The target was the recombination protein RecR from Bacteroidota.

Target sequence: MKFSSSLLENAVNELAKLPGVGKKTALRFVLHLLKQDEIQSNQLADSIKRLRSEIQFCSKCFNISDHVLCKVCSSPARKKRAGLCR

Starting minibinder sequence: PSPAEQLLDVARRNGDGSADDLIRLLDAKVEEGAGQESPLSPADKEELKAWLRRQAERHPDSRLLSLSVAYATSVFVEDLDEAVALAEEAQQ

Folding the sequences together gives this model.
Amino acid sequence: MKFSSSLLENAVNELAKLPGVGKKTALRFVLHLLKQDEIQSNQLADSIKRLRSEIQFCSKCFNISDHVLCKVCSSPARKKRAGLCR
Amino acid sequence: PSPAEQLLDVARRNGDGSADDLIRLLDAKVEEGAGQESPLSPADKEELKAWLRRQAERHPDSRLLSLSVAYATSVFVEDLDEAVALAEEAQQ
Repeated sequence: MKFSSSLLENAVNELAKLPGVGKKTALRFVLHLLKQDEIQSNQLADSIKRLRSEIQFCSKCFNISDHVLCKVCSSPARKKRAGLCR
Repeated sequence: PSPAEQLLDVARRNGDGSADDLIRLLDAKVEEGAGQESPLSPADKEELKAWLRRQAERHPDSRLLSLSVAYATSVFVEDLDEAVALAEEAQQ
């Protein structure tokens, strides 16, 4: 693919870095984003940013958590689940 | 028939329409065909490509139509260079 727009090229190239996403699929994603309301595209971008900046891993079980301890690990010790927390 | 073949049939019947009608047609066909390889011959792909570009050119004030044409080009013609050209022209 040859681009004259750096915005279009950068978006396609970044999406094509995802596993299982080639240049053809990346272009289709970008075309979809350009057709939809800008608010929807902004919501997608914001969710990715927040995921990477705000997500934590439970310090006890290492499951994905919004906090330093997941809900299971921060509970009183009455309800431990095997494999979710240590 | 496949969505690609149906769209080619529309092209052959000189399926002129409003930009809104064409957007609805193209978007529906892309939705139906997005997970499939195009069954069109190279000659049929060139015929469809020319008709698709003509629709964007007939409605130069419709950014959404030009983007729908670009998307259909990527899916059914499988000419990614043409799809990019159409999308970049839509931004002007």

Every structure and outcome described here was computed, and none rests on a binding measurement.

## Step 1: R63E/L67I

With R63E/L67I, the binder was predicted to bind more weakly than the starting design, which remained the incumbent. In binder helix 4, R63 had hydrogen-bonded to the backbone of target L34, whereas glutamate found no lasting partner. I67 lay against target L34 and K35, as the leucine had. Elsewhere, binder L64 lost its contact with target K35, and binder E78 gained packing against target K24. The cost could not be assigned to either mutation alone.

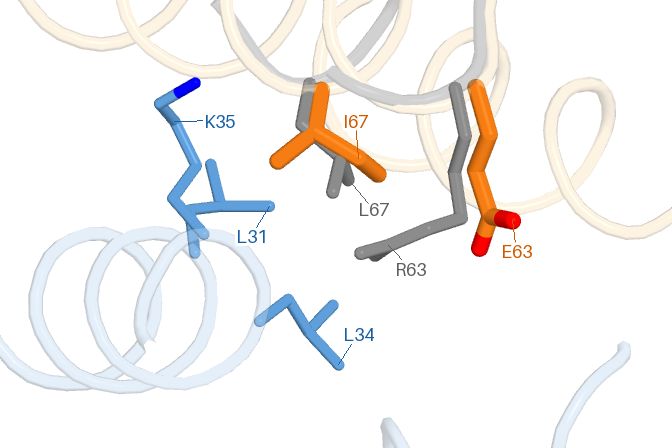
L67I and R63E near target L31, L34 and K35, with old side chains in gray, new ones in orange and target residues in blue. Each close-up shows one of several predicted models, with close polar atoms joined by dashes; the text follows the consensus of the predictions, so the two can differ.

## Step 2: D27L/L67P

D27L/L67P was predicted to bind far more weakly and was dropped. Binder D27, in helix 2, had formed a salt bridge with target K35, and binder L67 had rested against target L34 and K35. The mutant could not be placed reliably on the target. Leucine cannot make a salt bridge and proline tends to break helices, so either change may have contributed.

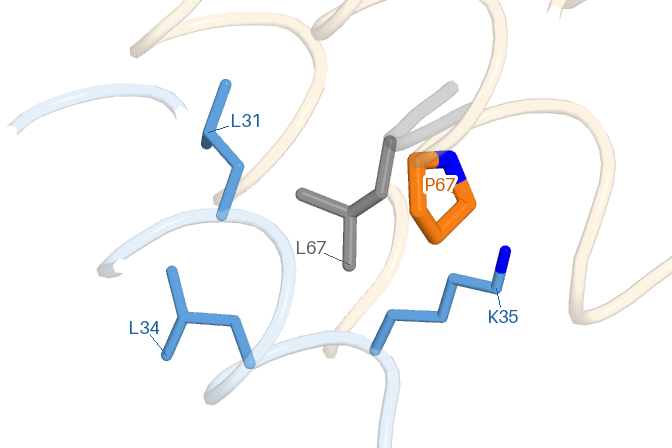
L67P beside target L31, L34 and K35.

## Step 3: Y71E

Y71E gave a design predicted to bind more tightly, and it became the incumbent. The tyrosine, in binder helix 4, had lain against target R28 and L31. Glutamate kept the L31 contact and reached target K35, both touching its side chain and forming a salt bridge. Binder A34, in a loop, also came to rest against target R28. An acid probably suited this spot because the target's hydrophobic L31 is flanked by positive charges.

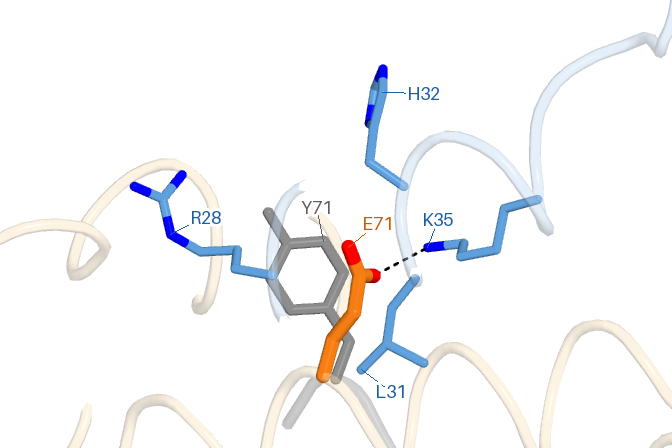
Y71E among target R28, L31, H32 and K35.

## Step 4: E88W

Predicted binding was much weaker with E88W, so the incumbent stayed. From binder helix 5, E88 had nestled against target F3, S4 and L8, hydrogen-bonding to the backbone of S4 and S5 and to the S4 side chain. Tryptophan touched S4 and S5 but made none of those bonds. Binder E71 also lost contact with target L31, as did binder V84 with target M1. The bulky ring seemed a poor substitute for a carboxylate that could accept hydrogen bonds from the target's N-terminal loop.

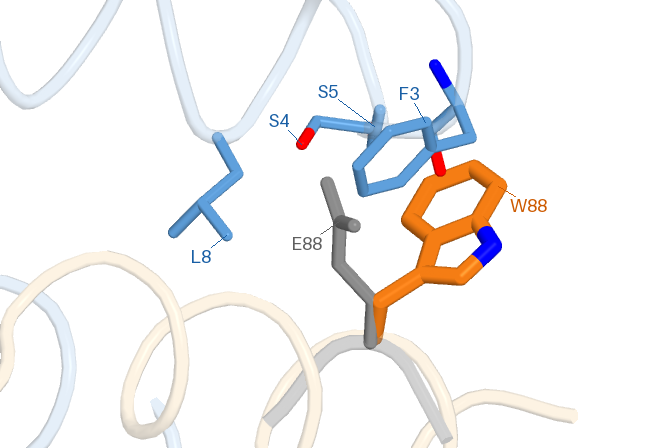
E88W next to target F3, S4, S5 and L8.

## Step 5: R63K

R63K was predicted to bind about as tightly as the incumbent and was not kept. Lysine preserved the positive charge but lost arginine's hydrogen bond to the backbone of target L34, and made no persistent contact in its place. That bond therefore appeared dispensable. By inference, the loss in step 1 came from something else, such as the charge reversal or L67I.

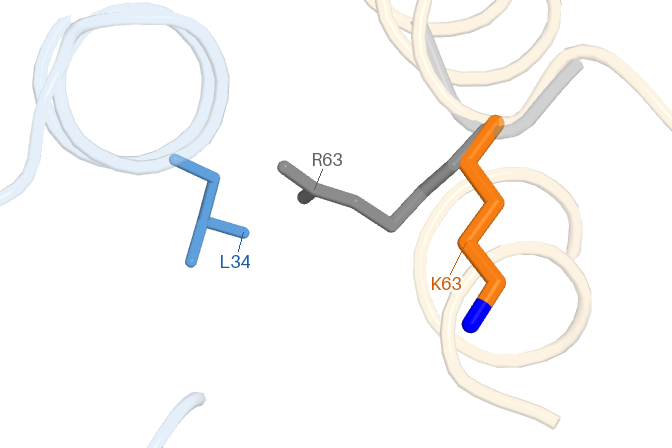
R63K near target L34.

## Step 6: E88D

The E88D mutant was predicted to bind more weakly and was set aside. Aspartate still touched target S4 and hydrogen-bonded to its backbone and side chain. However, it gave up glutamate's bond to the backbone of target S5 and its contacts with target F3 and L8. With the charge unchanged, the likely problem was reach, since aspartate is shorter by a methylene group.

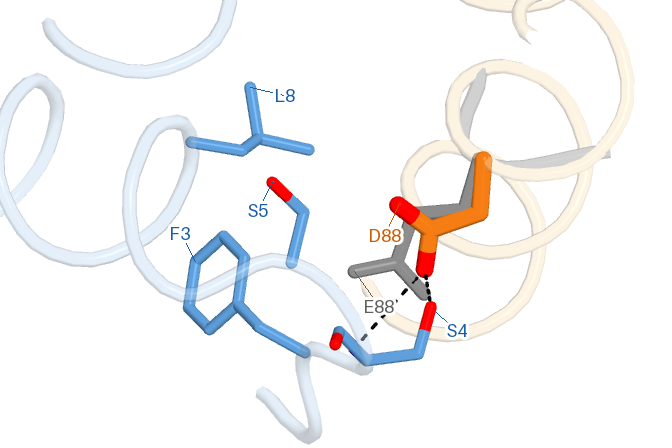
E88D alongside target F3, S4, S5 and L8.

## Step 7: A83I

A83I was predicted to make binding far weaker, and the incumbent was retained. The alanine, in binder helix 5, had only grazed target L27. With isoleucine there, no dependable model of the complex emerged. A larger, branched side chain may have crowded the interface or the binder's own helices, but there were no new contacts from which to judge.

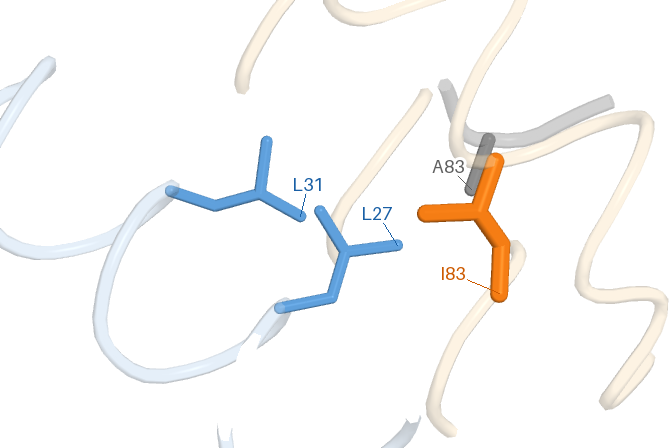
A83I near target L27 and L31.

## Step 8: D81S

D81S left predicted binding essentially unchanged and was not carried forward. In binder helix 5, D81 had hydrogen-bonded to the backbone of target K2, while serine merely brushed target M1 and K2. As at position 63, a backbone hydrogen bond was lost at no evident cost, perhaps because water could satisfy the same groups near the end of the target chain.

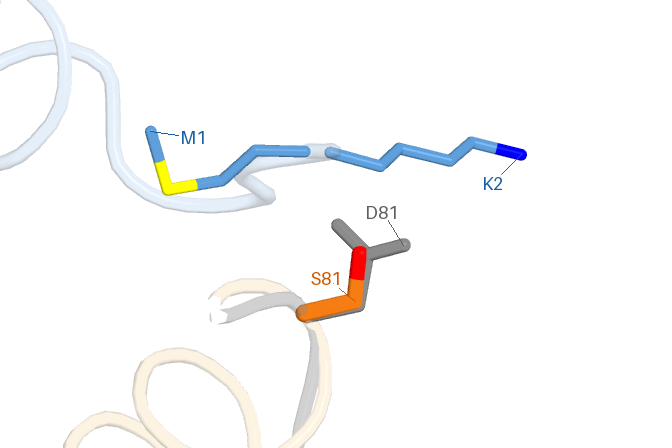
D81S beside target M1 and K2.

## Step 9: D27S/Q91I

The pair D27S/Q91I was predicted to bind more tightly, and both mutations entered the incumbent. At binder position 27, the salt bridge to target K35 gave way to a hydrogen bond from serine. Near the binder's C-terminus, Q91 had made glancing contact with target L34, and isoleucine made equally light contact with target S5.

These contacts did not explain the gain, and neither mutation was tested alone. Binder E71 already supplied a salt bridge to target K35, which may have made the charge of D27 unnecessary.

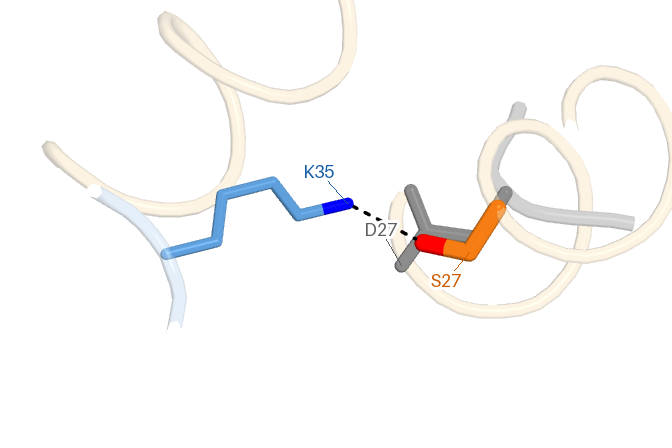
D27S next to target K35.

## Step 10: L64N

With L64N, predicted binding was about the same, and the incumbent kept its leucine. That side chain, in binder helix 4, had leaned on target K35, which asparagine only skimmed. Binder E71 also lost its packing against K35, though not its salt bridge. Close nonpolar contact with this lysine apparently mattered little while its polar partners remained.

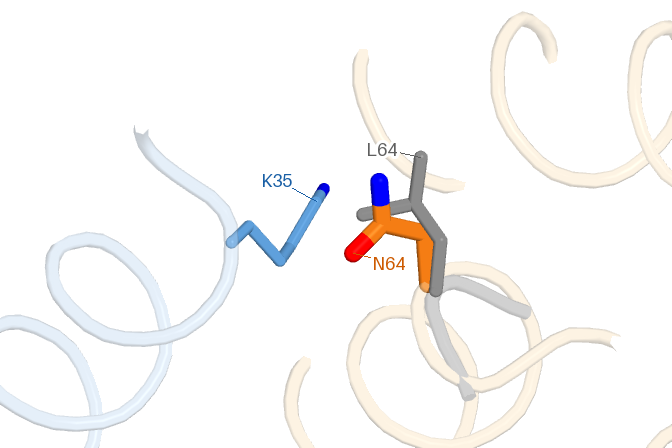
L64N near target K35.

## Step 11: V84L

V84L was predicted to bind much more weakly and was rejected. The valine, in binder helix 5, had fitted against target M1, F3 and L27. Leucine kept F3 and picked up target L8, but lost M1 and L27. Both side chains are hydrophobic, so the size of the loss suggested that this site selected for shape, with the compact valine fitting where the longer leucine did not.

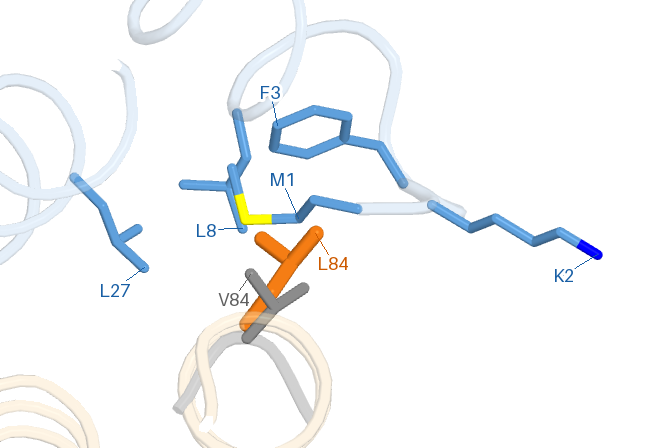
V84L among target M1, F3, L8 and L27.

## Step 12: E78Q/I91A

Binding was predicted to be weaker for E78Q/I91A, and neither mutation was kept. Binder E78, in the loop between helices 4 and 5, had lain along target K24 and formed a salt bridge with it. Neutral glutamine made only marginal contact with that lysine. Alanine at binder position 91 lost isoleucine's light touch on target S5. The missing salt bridge was a plausible cause, but I91A also removed a side chain adopted in step 9, and the two effects were not separated.

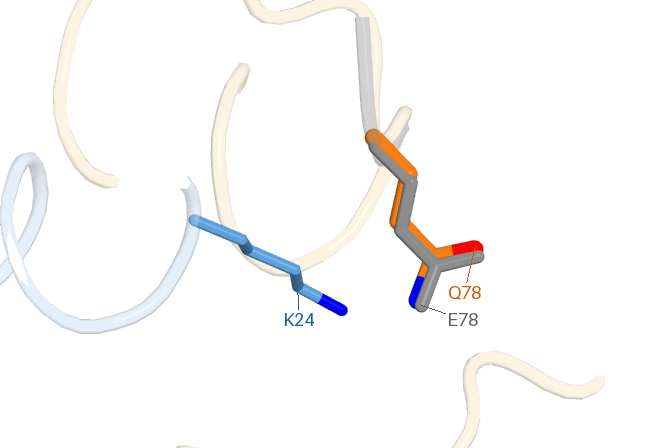
E78Q beside target K24.

## Step 13: V84E

V84E was predicted to bind far more weakly than the incumbent, which stayed in place. Glutamate only grazed target L8 and L27, in place of valine's close contacts with target M1, F3 and L27. Binder L80 also lost target M1, and binder E88 lost its hydrogen bonds to target S4. A charge in this nonpolar cluster was probably unfavorable in itself. Together with V84L, the result suggested that the site needed a side chain both compact and hydrophobic.

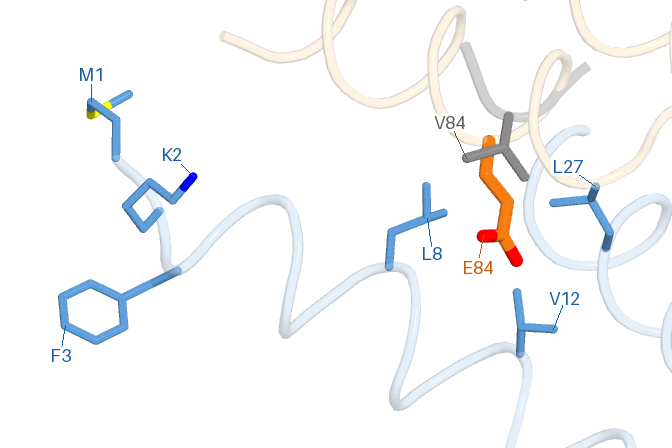
V84E among target M1, F3, L8, V12 and L27.

## Step 14: A70L

For A70L, the prediction was much weaker binding, and the mutation was discarded. The alanine's methyl group, in binder helix 4, had sat directly against target L31. The leucine variant yielded no trustworthy binding arrangement. As with A83I, lack of room was a reasonable guess, since a small residue may be what lets two helices approach closely.

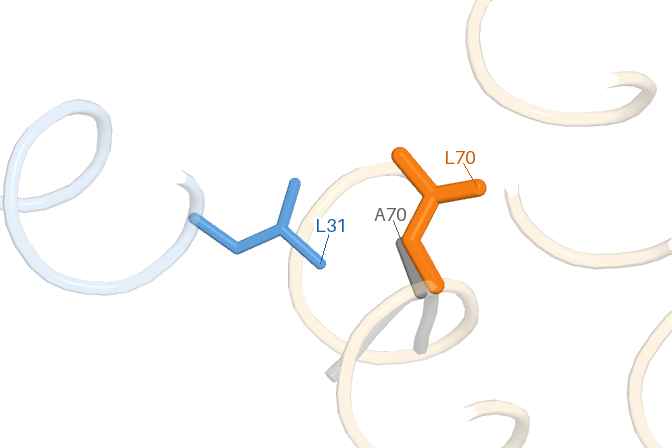
A70L next to target L31.

## Step 15: S74V

The S74V design was predicted to bind more tightly and took over as the incumbent. Serine, in binder helix 4, had made only faint contact with target K24 and L27, whereas valine settled against both. The modestly larger, nonpolar side chain probably filled spare space, covering the leucine and the hydrocarbon part of the lysine better than a hydroxyl could.

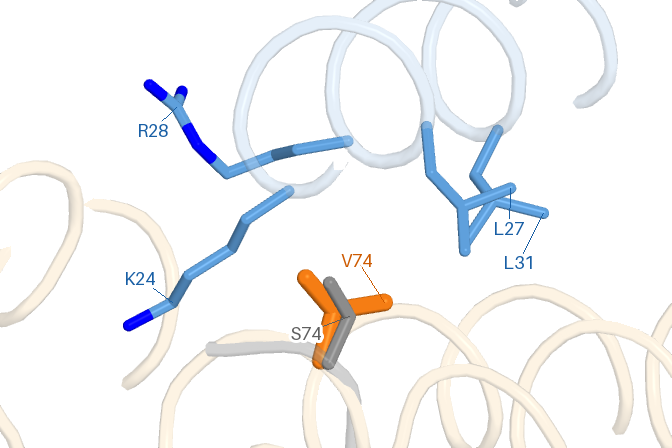
S74V facing target K24, L27, R28 and L31.

## Step 16: E71D

E71D was predicted to bind about equally well, so the incumbent kept its glutamate. Aspartate retained the contact with target L31 and the salt bridge to target K35, no longer packed against K35, and added a salt bridge to target R28. Binder V74 and V75 gained contact with R28 while binder A34 lost it. Binder S27 and S68 lost their hydrogen bonds to K35, and binder D81 gained one to the backbone of target K2. These changes apparently balanced out, suggesting that negative charge mattered more than length at position 71.

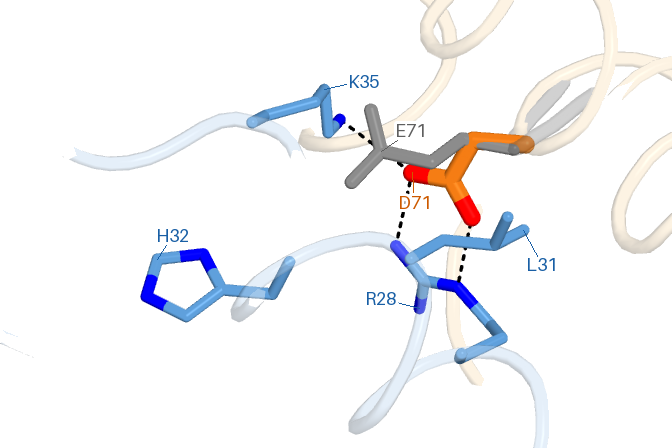
E71D among target R28, L31, H32 and K35.

## Step 17: Q6E

Q6E made no appreciable difference to predicted binding and was not adopted. Position 6 lay in binder helix 1, and neither glutamine nor glutamate made sustained contact with the target. An added negative charge away from the interface seemed to offer nothing.

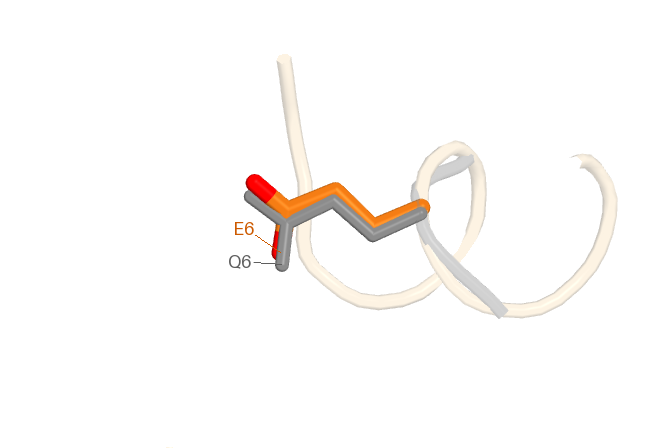
Q6E, with no target residue close enough to be drawn.

## Step 18: E88I

With E88I, the binder was predicted to bind more weakly, and the incumbent was unchanged. Isoleucine still lay against target S4 and L8, but lost glutamate's contacts with target F3 and S5 and its hydrogen bonds to S4 and S5. Tryptophan, aspartate and isoleucine had each fallen short here, which suggested that the site needed both the carboxylate and the reach of glutamate.

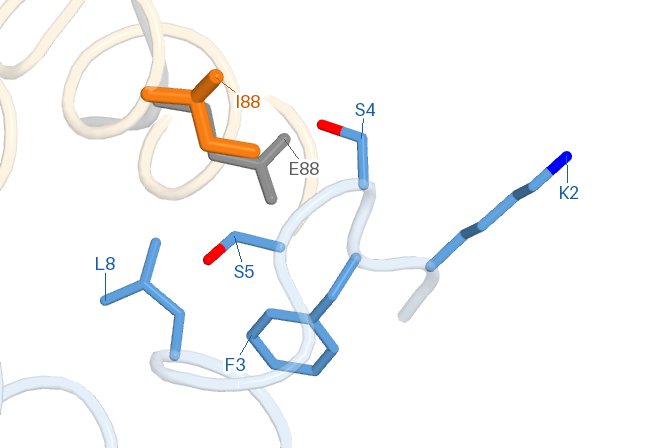
E88I near target F3, S4, S5 and L8.

## What the predictions favored

The best design was the incumbent from step 15, carrying D27S/Y71E/S74V/Q91I. It was predicted to bind far more tightly than the starting design, and its interface was modelled with confidence.

Final sequence: PSPAEQLLDVARRNGDGSADDLIRLLSAKVEEGAGQESPLSPADKEELKAWLRRQAERHPDSRLLSLSVAEATVVFVEDLDEAVALAEEAIQ

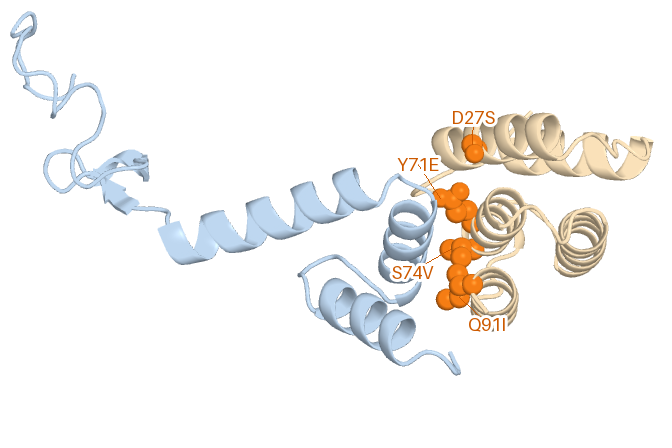
The whole final complex, with the target in pale blue, the binder in pale orange and the side chains that differ from the start as orange spheres.

Binder helices 4 and 5 carried most of the interface. Against its hydrophobic center, the predictions favored closely fitted nonpolar side chains: V84 against target M1, F3 and L27, V74 against target K24 and L27, and alanine at binder positions 70 and 83. Binder L80 and L67 added contacts with target L27 and L34, respectively, although L80 was never varied and L67 never alone.

Around that center, the predictions favored well-placed acids. Binder position 88 called for glutamate to hydrogen-bond with target S4 and S5, and position 71 took either glutamate or aspartate to pair with target K35. Binder E78, opposite target K24, looked worth keeping, though that evidence came from a double mutant. Binder S27 and S68 hydrogen-bonded to target K35, with S27 favored only as a pair with I91. Binder positions 6, 63, 64 and 81 each tolerated the single mutation tried there.

The changes to avoid, by these predictions, were added bulk at binder positions 70 and 83, a longer or charged side chain at 84, replacement of E88, and probably proline within helix 4.